# Substitutions in an antibody Fv against VPS28-1

The target is vacuolar protein sorting-associated protein 28 homolog 1 (VPS28-1) from Arabidopsis thaliana.

Target sequence: MEVKLWNDKREREMYENFAELYAIIKATEKLEKAYIRDLISPSEYETECQKLIVHFKTLSASLKDMVPNIERFAETYKMDCSAAVYRLVTSGVPATVEHRAAASASTSSSASVVAECVQNFITSMDSLKLNMVAVDQVYPLLSDLSASLNKLSILPPDFEGKIKMKEWLLRLSKMGASDELTEQQARQLHFDLESSYNSFMAALPNAGN

Starting Fv, numbered sequentially along each chain: VH: QVQLVQSGAEVKKPGASVKVSCKASGYFFMRYGINWVRQAPGQGLEWMGWISAFEGYTDYAQKVQGRVTMTADTSTSTAYMDLRSLRSDDTAVYYCARDRSFFPYYGMDVWGQGTTVTVSS VL: DIVMTQTPLSLSVTPGQPASISCKSSQSLLQAEGKTYLYWYLQKPGQPPQLLIYEVSNRFSGVPDRFSGSGSGTDFTLKISRVEAEDVGIYYCMQTIKLPLTFGQGTKVEIK

In silico complex, binder last:
Amino acid sequence: MEVKLWNDKREREMYENFAELYAIIKATEKLEKAYIRDLISPSEYETECQKLIVHFKTLSASLKDMVPNIERFAETYKMDCSAAVYRLVTSGVPATVEHRAAASASTSSSASVVAECVQNFITSMDSLKLNMVAVDQVYPLLSDLSASLNKLSILPPDFEGKIKMKEWLLRLSKMGASDELTEQQARQLHFDLESSYNSFMAALPNAGN
Amino acid sequence: QVQLVQSGAEVKKPGASVKVSCKASGYFFMRYGINWVRQAPGQGLEWMGWISAFEGYTDYAQKVQGRVTMTADTSTSTAYMDLRSLRSDDTAVYYCARDRSFFPYYGMDVWGQGTTVTVSS
Amino acid sequence: DIVMTQTPLSLSVTPGQPASISCKSSQSLLQAEGKTYLYWYLQKPGQPPQLLIYEVSNRFSGVPDRFSGSGSGTDFTLKISRVEAEDVGIYYCMQTIKLPLTFGQGTKVEIK
């Protein structure tokens, strides 16, 4: 039922953000269940799940003060979305990525290192989408990403992501802390991150299905 | 300053209803949840329920479920607690209290002065 | 419903001496994300309750540092390092891990 729910910008933003958070959690639950039931291909699932995770991280950050705990949000509204809460809050990566990380851990590295790498890729790409282009904003993100990639022993020393991130870190180290990436530089960095992320995912063992 | 001001004392007969008001000032009313807590004479604190001032969502304690209605009027920044079918054991001081956050999980940082409700035959 | 049990129910303290109040819950107050949902309130004579400690050990704004909270799981303690006359009243613990919110019975603190 629609009633006049807002009278000013603050009220409108609250309503829209809460509705959006609710919708993301519900959509993720439905997507997780579709994947488990083989109603969606692993590739299509991974793409859609990644979009939801990216959107969730942005929104939950903006709501941190009002909703410091997403699980309490879901409990209060009686959403019954345990798969979504696990995916969005606990795991932070699609199930397909998580399964590949587990397979890697059984052969050479812990699943937590793979999850760290994925989280750092996603955080870096999200920050660029939010127009965080100052050197002192970007450098720590790429440094964390580079460090996490170096922990993962299944990646060769010449892995594309390691090389590209080192090159960017060197380039940024020559700039002032408050300098900003140009629009062209930001687009190139975003492309390099996406390319490196795709290569990273391809390098993980495929569990099949 | 941030404050919650409640309506005055009430004397009621069993079977009647009471509606206590809680007027908020000094903050963005919709941002914080409002709890209702009562205290019978010489007794401890009892949580009655909570309302979201934003969309009007409520949760009530089971003991008062079916007899209580909590509402909020954002245009006047006022929360209300309506307790029906009063009994003598509803005699208490009724407090409204703001949670530190939107949901009722983070501690009640601002309290109203209390409203004494006496139910006697 | 989660039962909160306070001990002692009454406490007489010489001014300047420490005081300690125990609160036990019937279930763990630790949530999976690592927060523990335990709160302490003081109700001074003739006043509404006021928040002292949130999430086990964090002092609320304006609360003197002689108040400290500790504990984990189901066992919690509020300590007053040096009791002052203004600390007289009834102390309540409260849980928020599960609705309904529930309080302990209260501990009355008096000055000898």

All structures and outcomes here are predictions, with no affinity measurements behind them.

## Heavy-chain positions 59 and 101

The first trial puts tyrosine in place of heavy-chain Asp59, in CDR-H2. The template, meaning the best design so far, is the starting Fv, whose placement on the target is too uncertain to assign contacts. The ranking is essentially unchanged, and Asp59 stays. The variant is not reliably placed either, so no structural explanation is available.

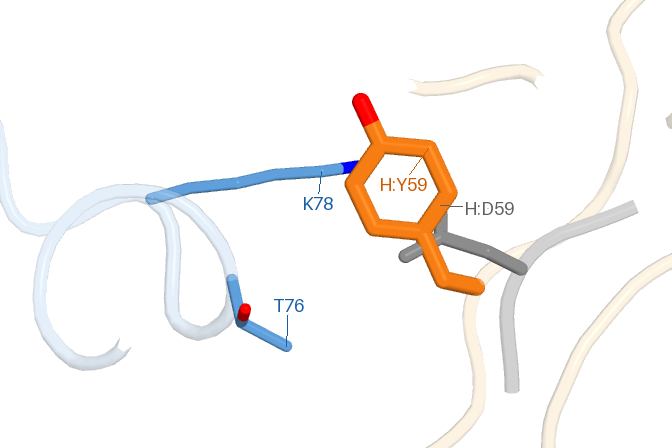
Tyrosine (orange) in place of heavy-chain Asp59 (gray), with the target's Thr76 and Lys78 (blue). Here and below, any dashes link polar atoms that lie close in one sampled model; the description keeps to bonds found in a majority of the models.

The second trial tests aspartate in place of heavy-chain Ser101, a CDR-H3 residue whose partners are likewise unknown. The predicted effect is probably negative, and the template is kept. The pose remains unsettled, so it is only a guess that negative charge is unwelcome here.

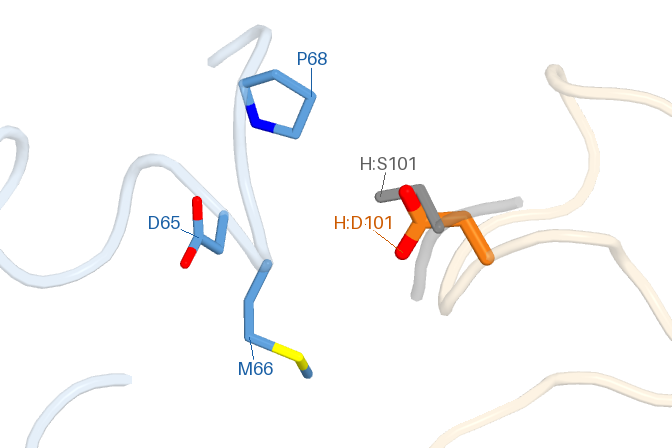
Aspartate in place of heavy-chain Ser101, with the target's Asp65, Met66 and Pro68.

The third trial puts asparagine in place of the same heavy-chain Ser101. This variant ranks far higher and becomes the template. The Fv now takes a defined pose, with Asn101 hydrogen-bonded to the backbone of the target's Asp65. Asparagine reaches farther than serine and, unlike the similarly sized aspartate, is neutral and can donate a hydrogen bond. That plausibly suits a site beside an acidic residue.

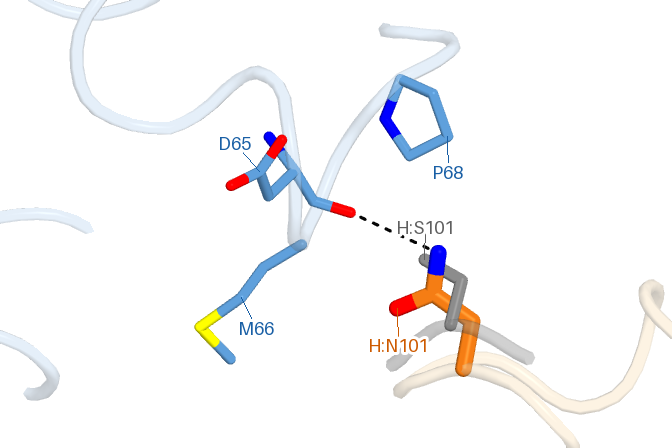
Asparagine in place of heavy-chain Ser101, with the target's Asp65, Met66 and Pro68.

## Heavy-chain aromatics and light-chain position 33

The fourth trial combines glutamate in place of heavy-chain Phe28 (CDR-H1) with asparagine in place of light-chain Glu33 (CDR-L1). Phe28 rests against Arg10 and Met14 on a target helix, while Glu33 hydrogen-bonds to Asn69 in a target loop. The pair is predicted to diminish binding greatly and is dropped.

Glu28 forms a salt bridge with Arg10, but Asn33 only grazes Asn69. Although heavy-chain Met30 gains contact with Met14, the Asn101 hydrogen bond disappears, as does packing against the target's Phe18 and Pro68. A new salt bridge apparently cannot repay these losses, for which either substitution could be responsible.

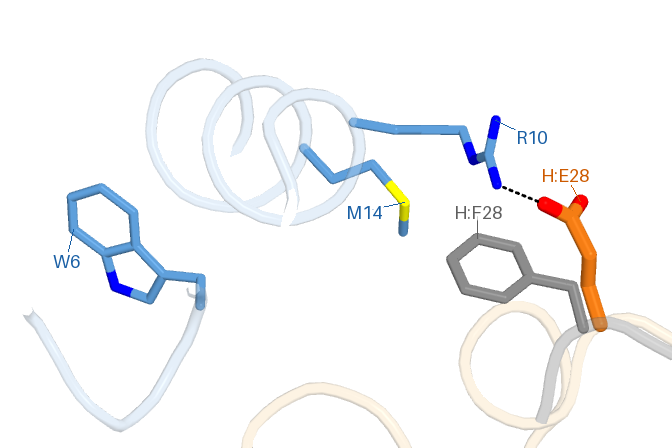
Glutamate in place of heavy-chain Phe28, with the target's Trp6, Arg10 and Met14.

The fifth trial has threonine in place of heavy-chain Tyr57 (CDR-H2), which leans on the target's Tyr77, and lysine in place of light-chain Glu33, the partner of the target's Asn69. The predicted effect is neutral, so the template stands.

Both new side chains make only glancing contact. The salt bridge from heavy-chain Asp59 to the target's Lys78 is lost, along with CDR-H3 contacts to the target's Met66 and Thr76. In return, heavy-chain Arg31 forms a salt bridge with the target's Asp65, and light-chain Tyr37 meets the target's Arg72. The gains and losses may simply cancel.

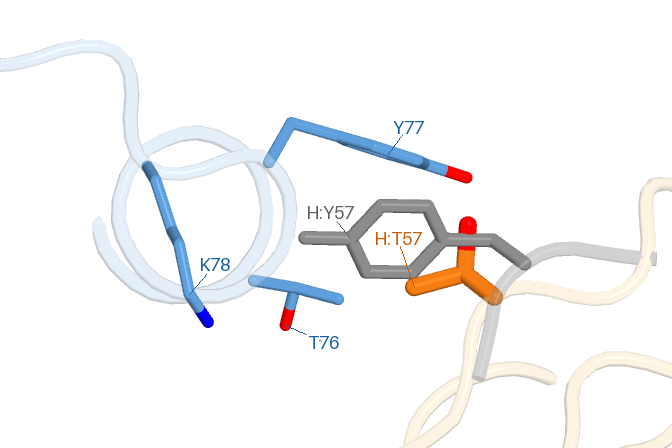
Threonine in place of heavy-chain Tyr57, with the target's Thr76, Tyr77 and Lys78.

The sixth trial puts glutamine in place of both heavy-chain Tyr105 (CDR-H3) and light-chain Glu33. Tyr105 lies against the target's Arg72 and hydrogen-bonds to its Thr76, while Glu33 bonds to its Asn69. Together the substitutions are expected to hurt badly, and neither is kept. The Fv no longer has a dependable pose. Since position 33 accepts lysine in the fifth trial, losing the tyrosine ring is the likelier cause, though it is not tested alone.

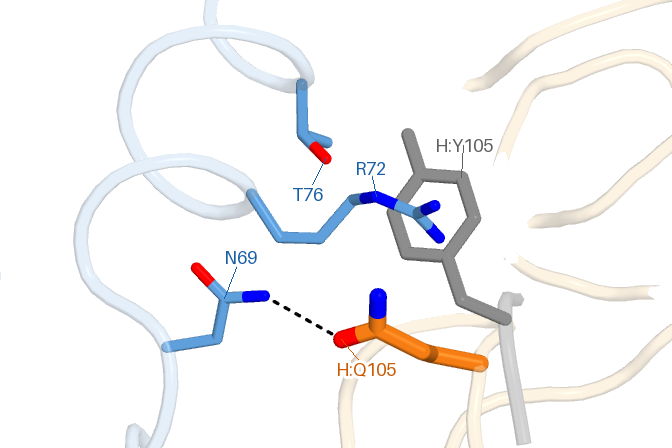
Glutamine in place of heavy-chain Tyr105, with the target's Asn69, Arg72 and Thr76.

The seventh trial pairs leucine in place of heavy-chain Phe54 (CDR-H2) with aspartate in place of light-chain Glu33. Phe54 covers the target's Met14, Tyr15 and Phe18, and Glu33 still bonds to its Asn69. The variant ranks higher, and both substitutions enter the template.

Leu54 covers the same helical patch and Asp33 keeps the hydrogen bond. Heavy-chain Met30 now reaches the target's Met14, and heavy-chain Phe103 its Phe18. Smaller side chains of similar chemistry may let neighbouring loops settle closer, but the credit cannot be divided between them.

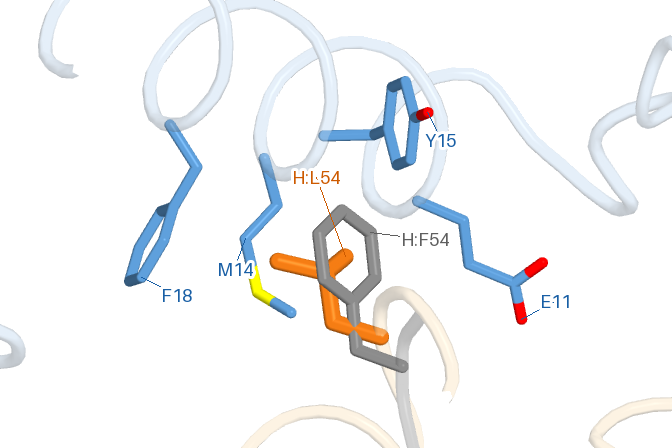
Leucine in place of heavy-chain Phe54, with the target's Glu11, Met14, Tyr15 and Phe18.

## CDR-H3 and neighbouring loops

The eighth trial makes three heavy-chain substitutions: phenylalanine in place of Tyr57, phenylalanine in place of Asn101 and tryptophan in place of Phe103. Tyr57 touches the target's Tyr77 and bonds to its Thr76 backbone, and Asn101 bonds to its Asp65 backbone. Phe103 sits among the target's Phe18, Val67, Phe73, Thr76 and Tyr77.

The design ranks far lower and is set aside. No trustworthy pose remains. Phenylalanine side chains cannot make either hydrogen bond, and tryptophan may crowd its site, so any of the three could contribute.

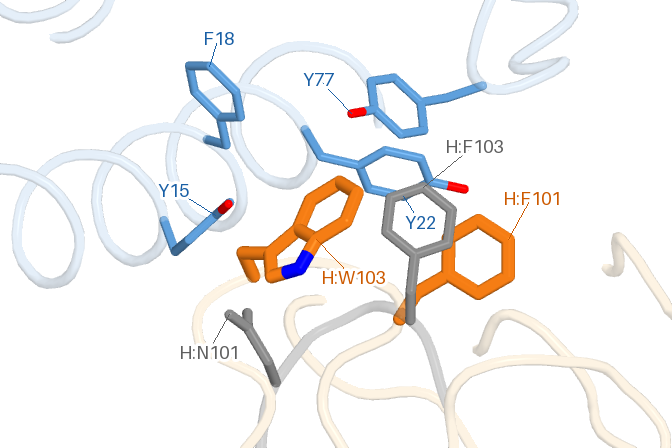
Tryptophan in place of heavy-chain Phe103 and phenylalanine in place of heavy-chain Asn101, with the template overlaid on the new pose and the target's Tyr15, Phe18, Tyr22 and Tyr77.

The ninth trial, also on the heavy chain, puts tyrosine in place of Phe28, methionine in place of Phe103 and glutamate in place of Tyr105. Phe28 lies along the target's Arg10, Glu11 and Met14, Phe103 occupies the largely hydrophobic site just described, and Tyr105 engages the target's Arg72 and Thr76. The predicted effect is strongly negative, leaving the template unchanged. The new contacts are too uncertain to interpret. As in the sixth trial, removing Tyr105 coincides with losing the pose, which suggests, without proving, that it matters.

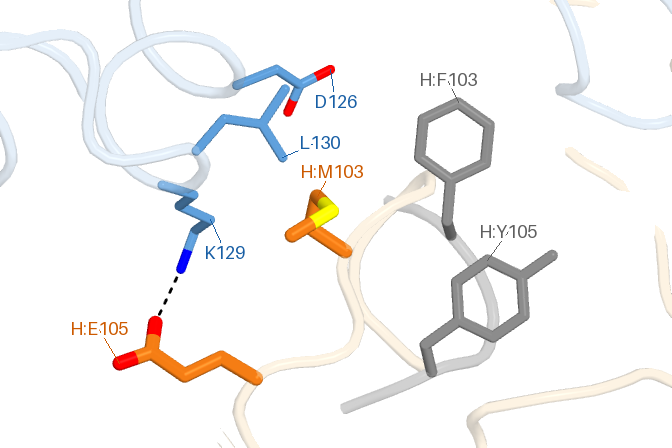
Methionine in place of heavy-chain Phe103 and glutamate in place of heavy-chain Tyr105, with the template overlaid on the new pose and the target's Asp126, Lys129 and Leu130.

The tenth trial puts leucine in place of heavy-chain Phe103, in that same site, and serine in place of both light-chain Ala32 (CDR-L1) and light-chain Thr96 (CDR-L3). Ala32 hardly reaches the target's Glu71, and the Thr96 backbone hydrogen-bonds to the target's Arg72. The combination is predicted to boost binding and is carried forward whole.

Leu103 has a narrower footprint, on the target's Phe73 and Thr76. Ser32 adds a hydrogen bond to Glu71, and Ser96 keeps the backbone bond. Heavy-chain Arg31, Glu55 and Phe102 gain contacts with the target's Asp65, Phe18 and Tyr77, respectively, while heavy-chain Met30 leaves the target's Met14 and heavy-chain Tyr57 loses its hydrogen bond. The benefit could come from the new hydroxyl, from repacking around leucine, or from both.

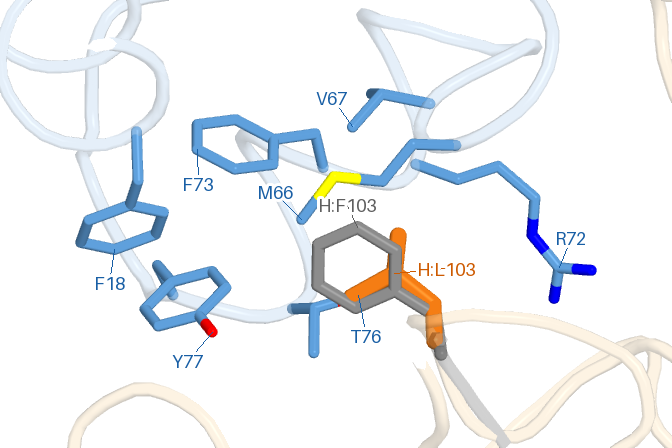
Leucine in place of heavy-chain Phe103, with target residues including Phe18, Phe73, Thr76 and Tyr77.

The eleventh trial tests asparagine in place of heavy-chain Leu103, which touches the target's Phe73 and Thr76, and threonine in place of light-chain Ser96, whose backbone bonds to the target's Arg72. The variant ranks far lower and is discarded. Its placement becomes uncertain. Earlier templates dock with Thr96, so suspicion falls on Asn103, which resembles leucine in size but brings a polar amide to a hydrophobic site.

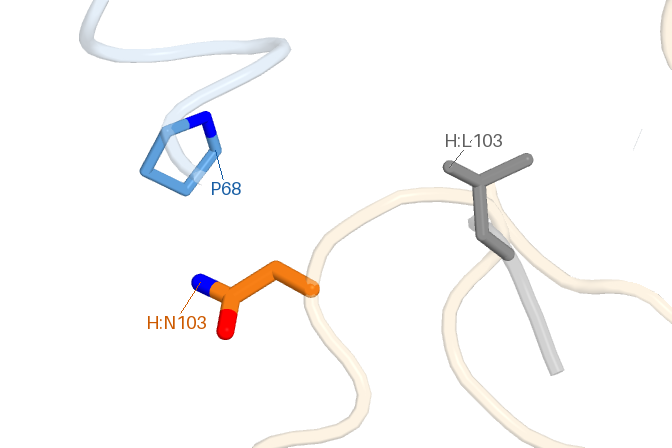
Asparagine in place of heavy-chain Leu103, with the template overlaid on the new pose and the target's Pro68.

## The CDR-H2 and CDR-H1 surfaces

The twelfth trial puts tyrosine in place of heavy-chain Ser52 and valine in place of heavy-chain Glu55, both in CDR-H2. Ser52 just brushes the target's Tyr77. Glu55 hydrogen-bonds to that tyrosine and lies against it and the target's Tyr15 and Phe18. These substitutions are expected to hurt severely, and the template holds.

Val55 retains Tyr15 and Phe18 but loses Tyr77, while Tyr52 adds only faint contacts. Despite new hydrogen bonds elsewhere, heavy-chain Arg31 loses its bond to the target's Asp65, and heavy-chain Leu54 leaves Phe18. Valine's inability to hydrogen-bond, or the added bulk at position 52, may be responsible.

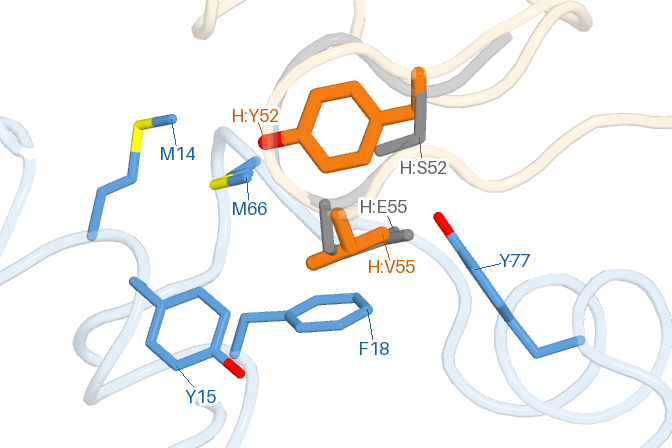
Valine in place of heavy-chain Glu55 and tyrosine in place of heavy-chain Ser52, with the target's Met14, Tyr15, Phe18, Met66 and Tyr77.

The thirteenth trial has glutamate in place of heavy-chain Asp59, the salt-bridge partner of the target's Lys78. It ranks about level with the template, so Asp59 remains. Glu59 preserves the bridge, and heavy-chain Tyr57 regains its bond to the target's Thr76 backbone. The flexible lysine probably accommodates either length of acid.

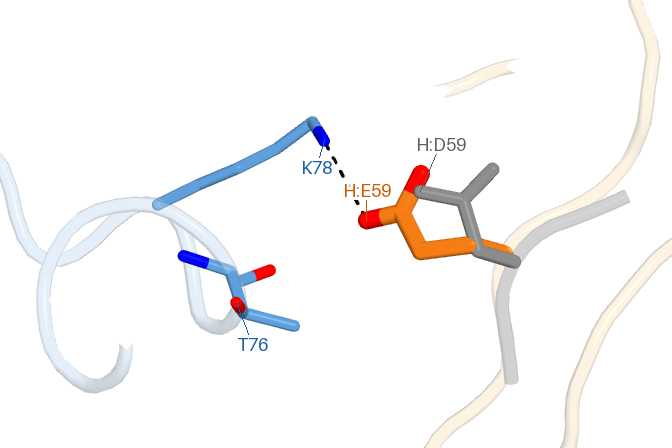
Glutamate in place of heavy-chain Asp59, with the target's Thr76 and Lys78.

The fourteenth trial combines glutamine in place of heavy-chain Phe28 with lysine in place of heavy-chain Arg31, both in CDR-H1. Phe28 covers the target's Arg10, Glu11 and Met14. Arg31 touches the target's Met14 and Met66 and bonds to its Asp65 backbone. The pair is predicted to diminish binding and is not adopted.

Gln28 only skims the helix. Lys31 keeps the methionine contacts but loses the hydrogen bond and brings its positive charge near the target's Arg10. Among other shifts, light-chain Ser32 loses its bond to the target's Glu71. Poorer packing and charge repulsion are both plausible causes.

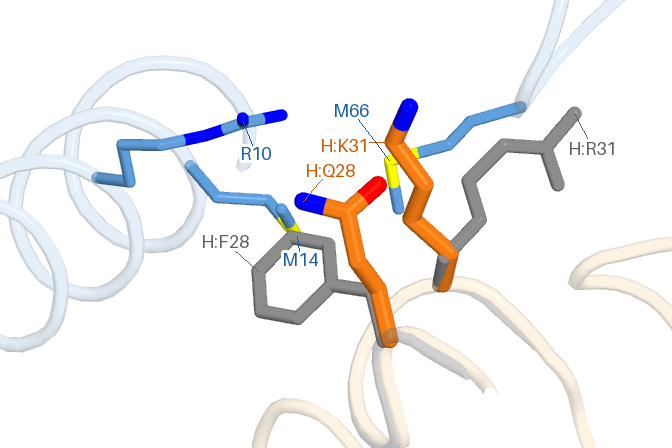
Lysine in place of heavy-chain Arg31 and glutamine in place of heavy-chain Phe28, with the template overlaid on the new pose and the target's Arg10, Met14 and Met66.

## The whole interface

The best design comes from the tenth trial. It carries heavy-chain Leu54, Asn101 and Leu103 with light-chain Ser32, Asp33 and Ser96, ranks far higher than the start, and has a confidently modelled interface.

Its sequence: VH: QVQLVQSGAEVKKPGASVKVSCKASGYFFMRYGINWVRQAPGQGLEWMGWISALEGYTDYAQKVQGRVTMTADTSTSTAYMDLRSLRSDDTAVYYCARDRNFLPYYGMDVWGQGTTVTVSS VL: DIVMTQTPLSLSVTPGQPASISCKSSQSLLQSDGKTYLYWYLQKPGQPPQLLIYEVSNRFSGVPDRFSGSGSGTDFTLKISRVEAEDVGIYYCMQSIKLPLTFGQGTKVEIK

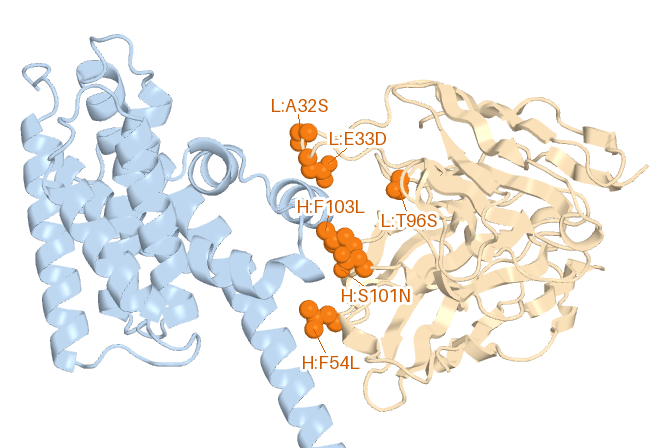
The final complex, with the target pale blue, the Fv pale orange and side chains that differ from the start as orange spheres.

On the heavy chain, the predictions most clearly favor asparagine at 101, a neutral amide that bonds to the target's Asp65 backbone. Evidence from combined substitutions points to moderately sized hydrophobic side chains at 54 and 103, facing the target's helical patches around Phe18 and Phe73. It also supports keeping heavy-chain Phe28 and Tyr105 for aromatic packing, and Arg31 and Glu55 for their hydrogen bonds. Either acid serves at heavy-chain 59, opposite the target's Lys78. On the light chain, short polar side chains at 32 and 33 suit the target's Glu71 and Asn69, while the CDR-L3 backbone holds its Arg72.

The predictions disfavor designs with a polar residue at heavy-chain 103, a nonaromatic polar residue at heavy-chain 28 or 105, or extra bulk at heavy-chain 52 together with loss of Glu55. Aspartate at heavy-chain 101 is probably also best avoided.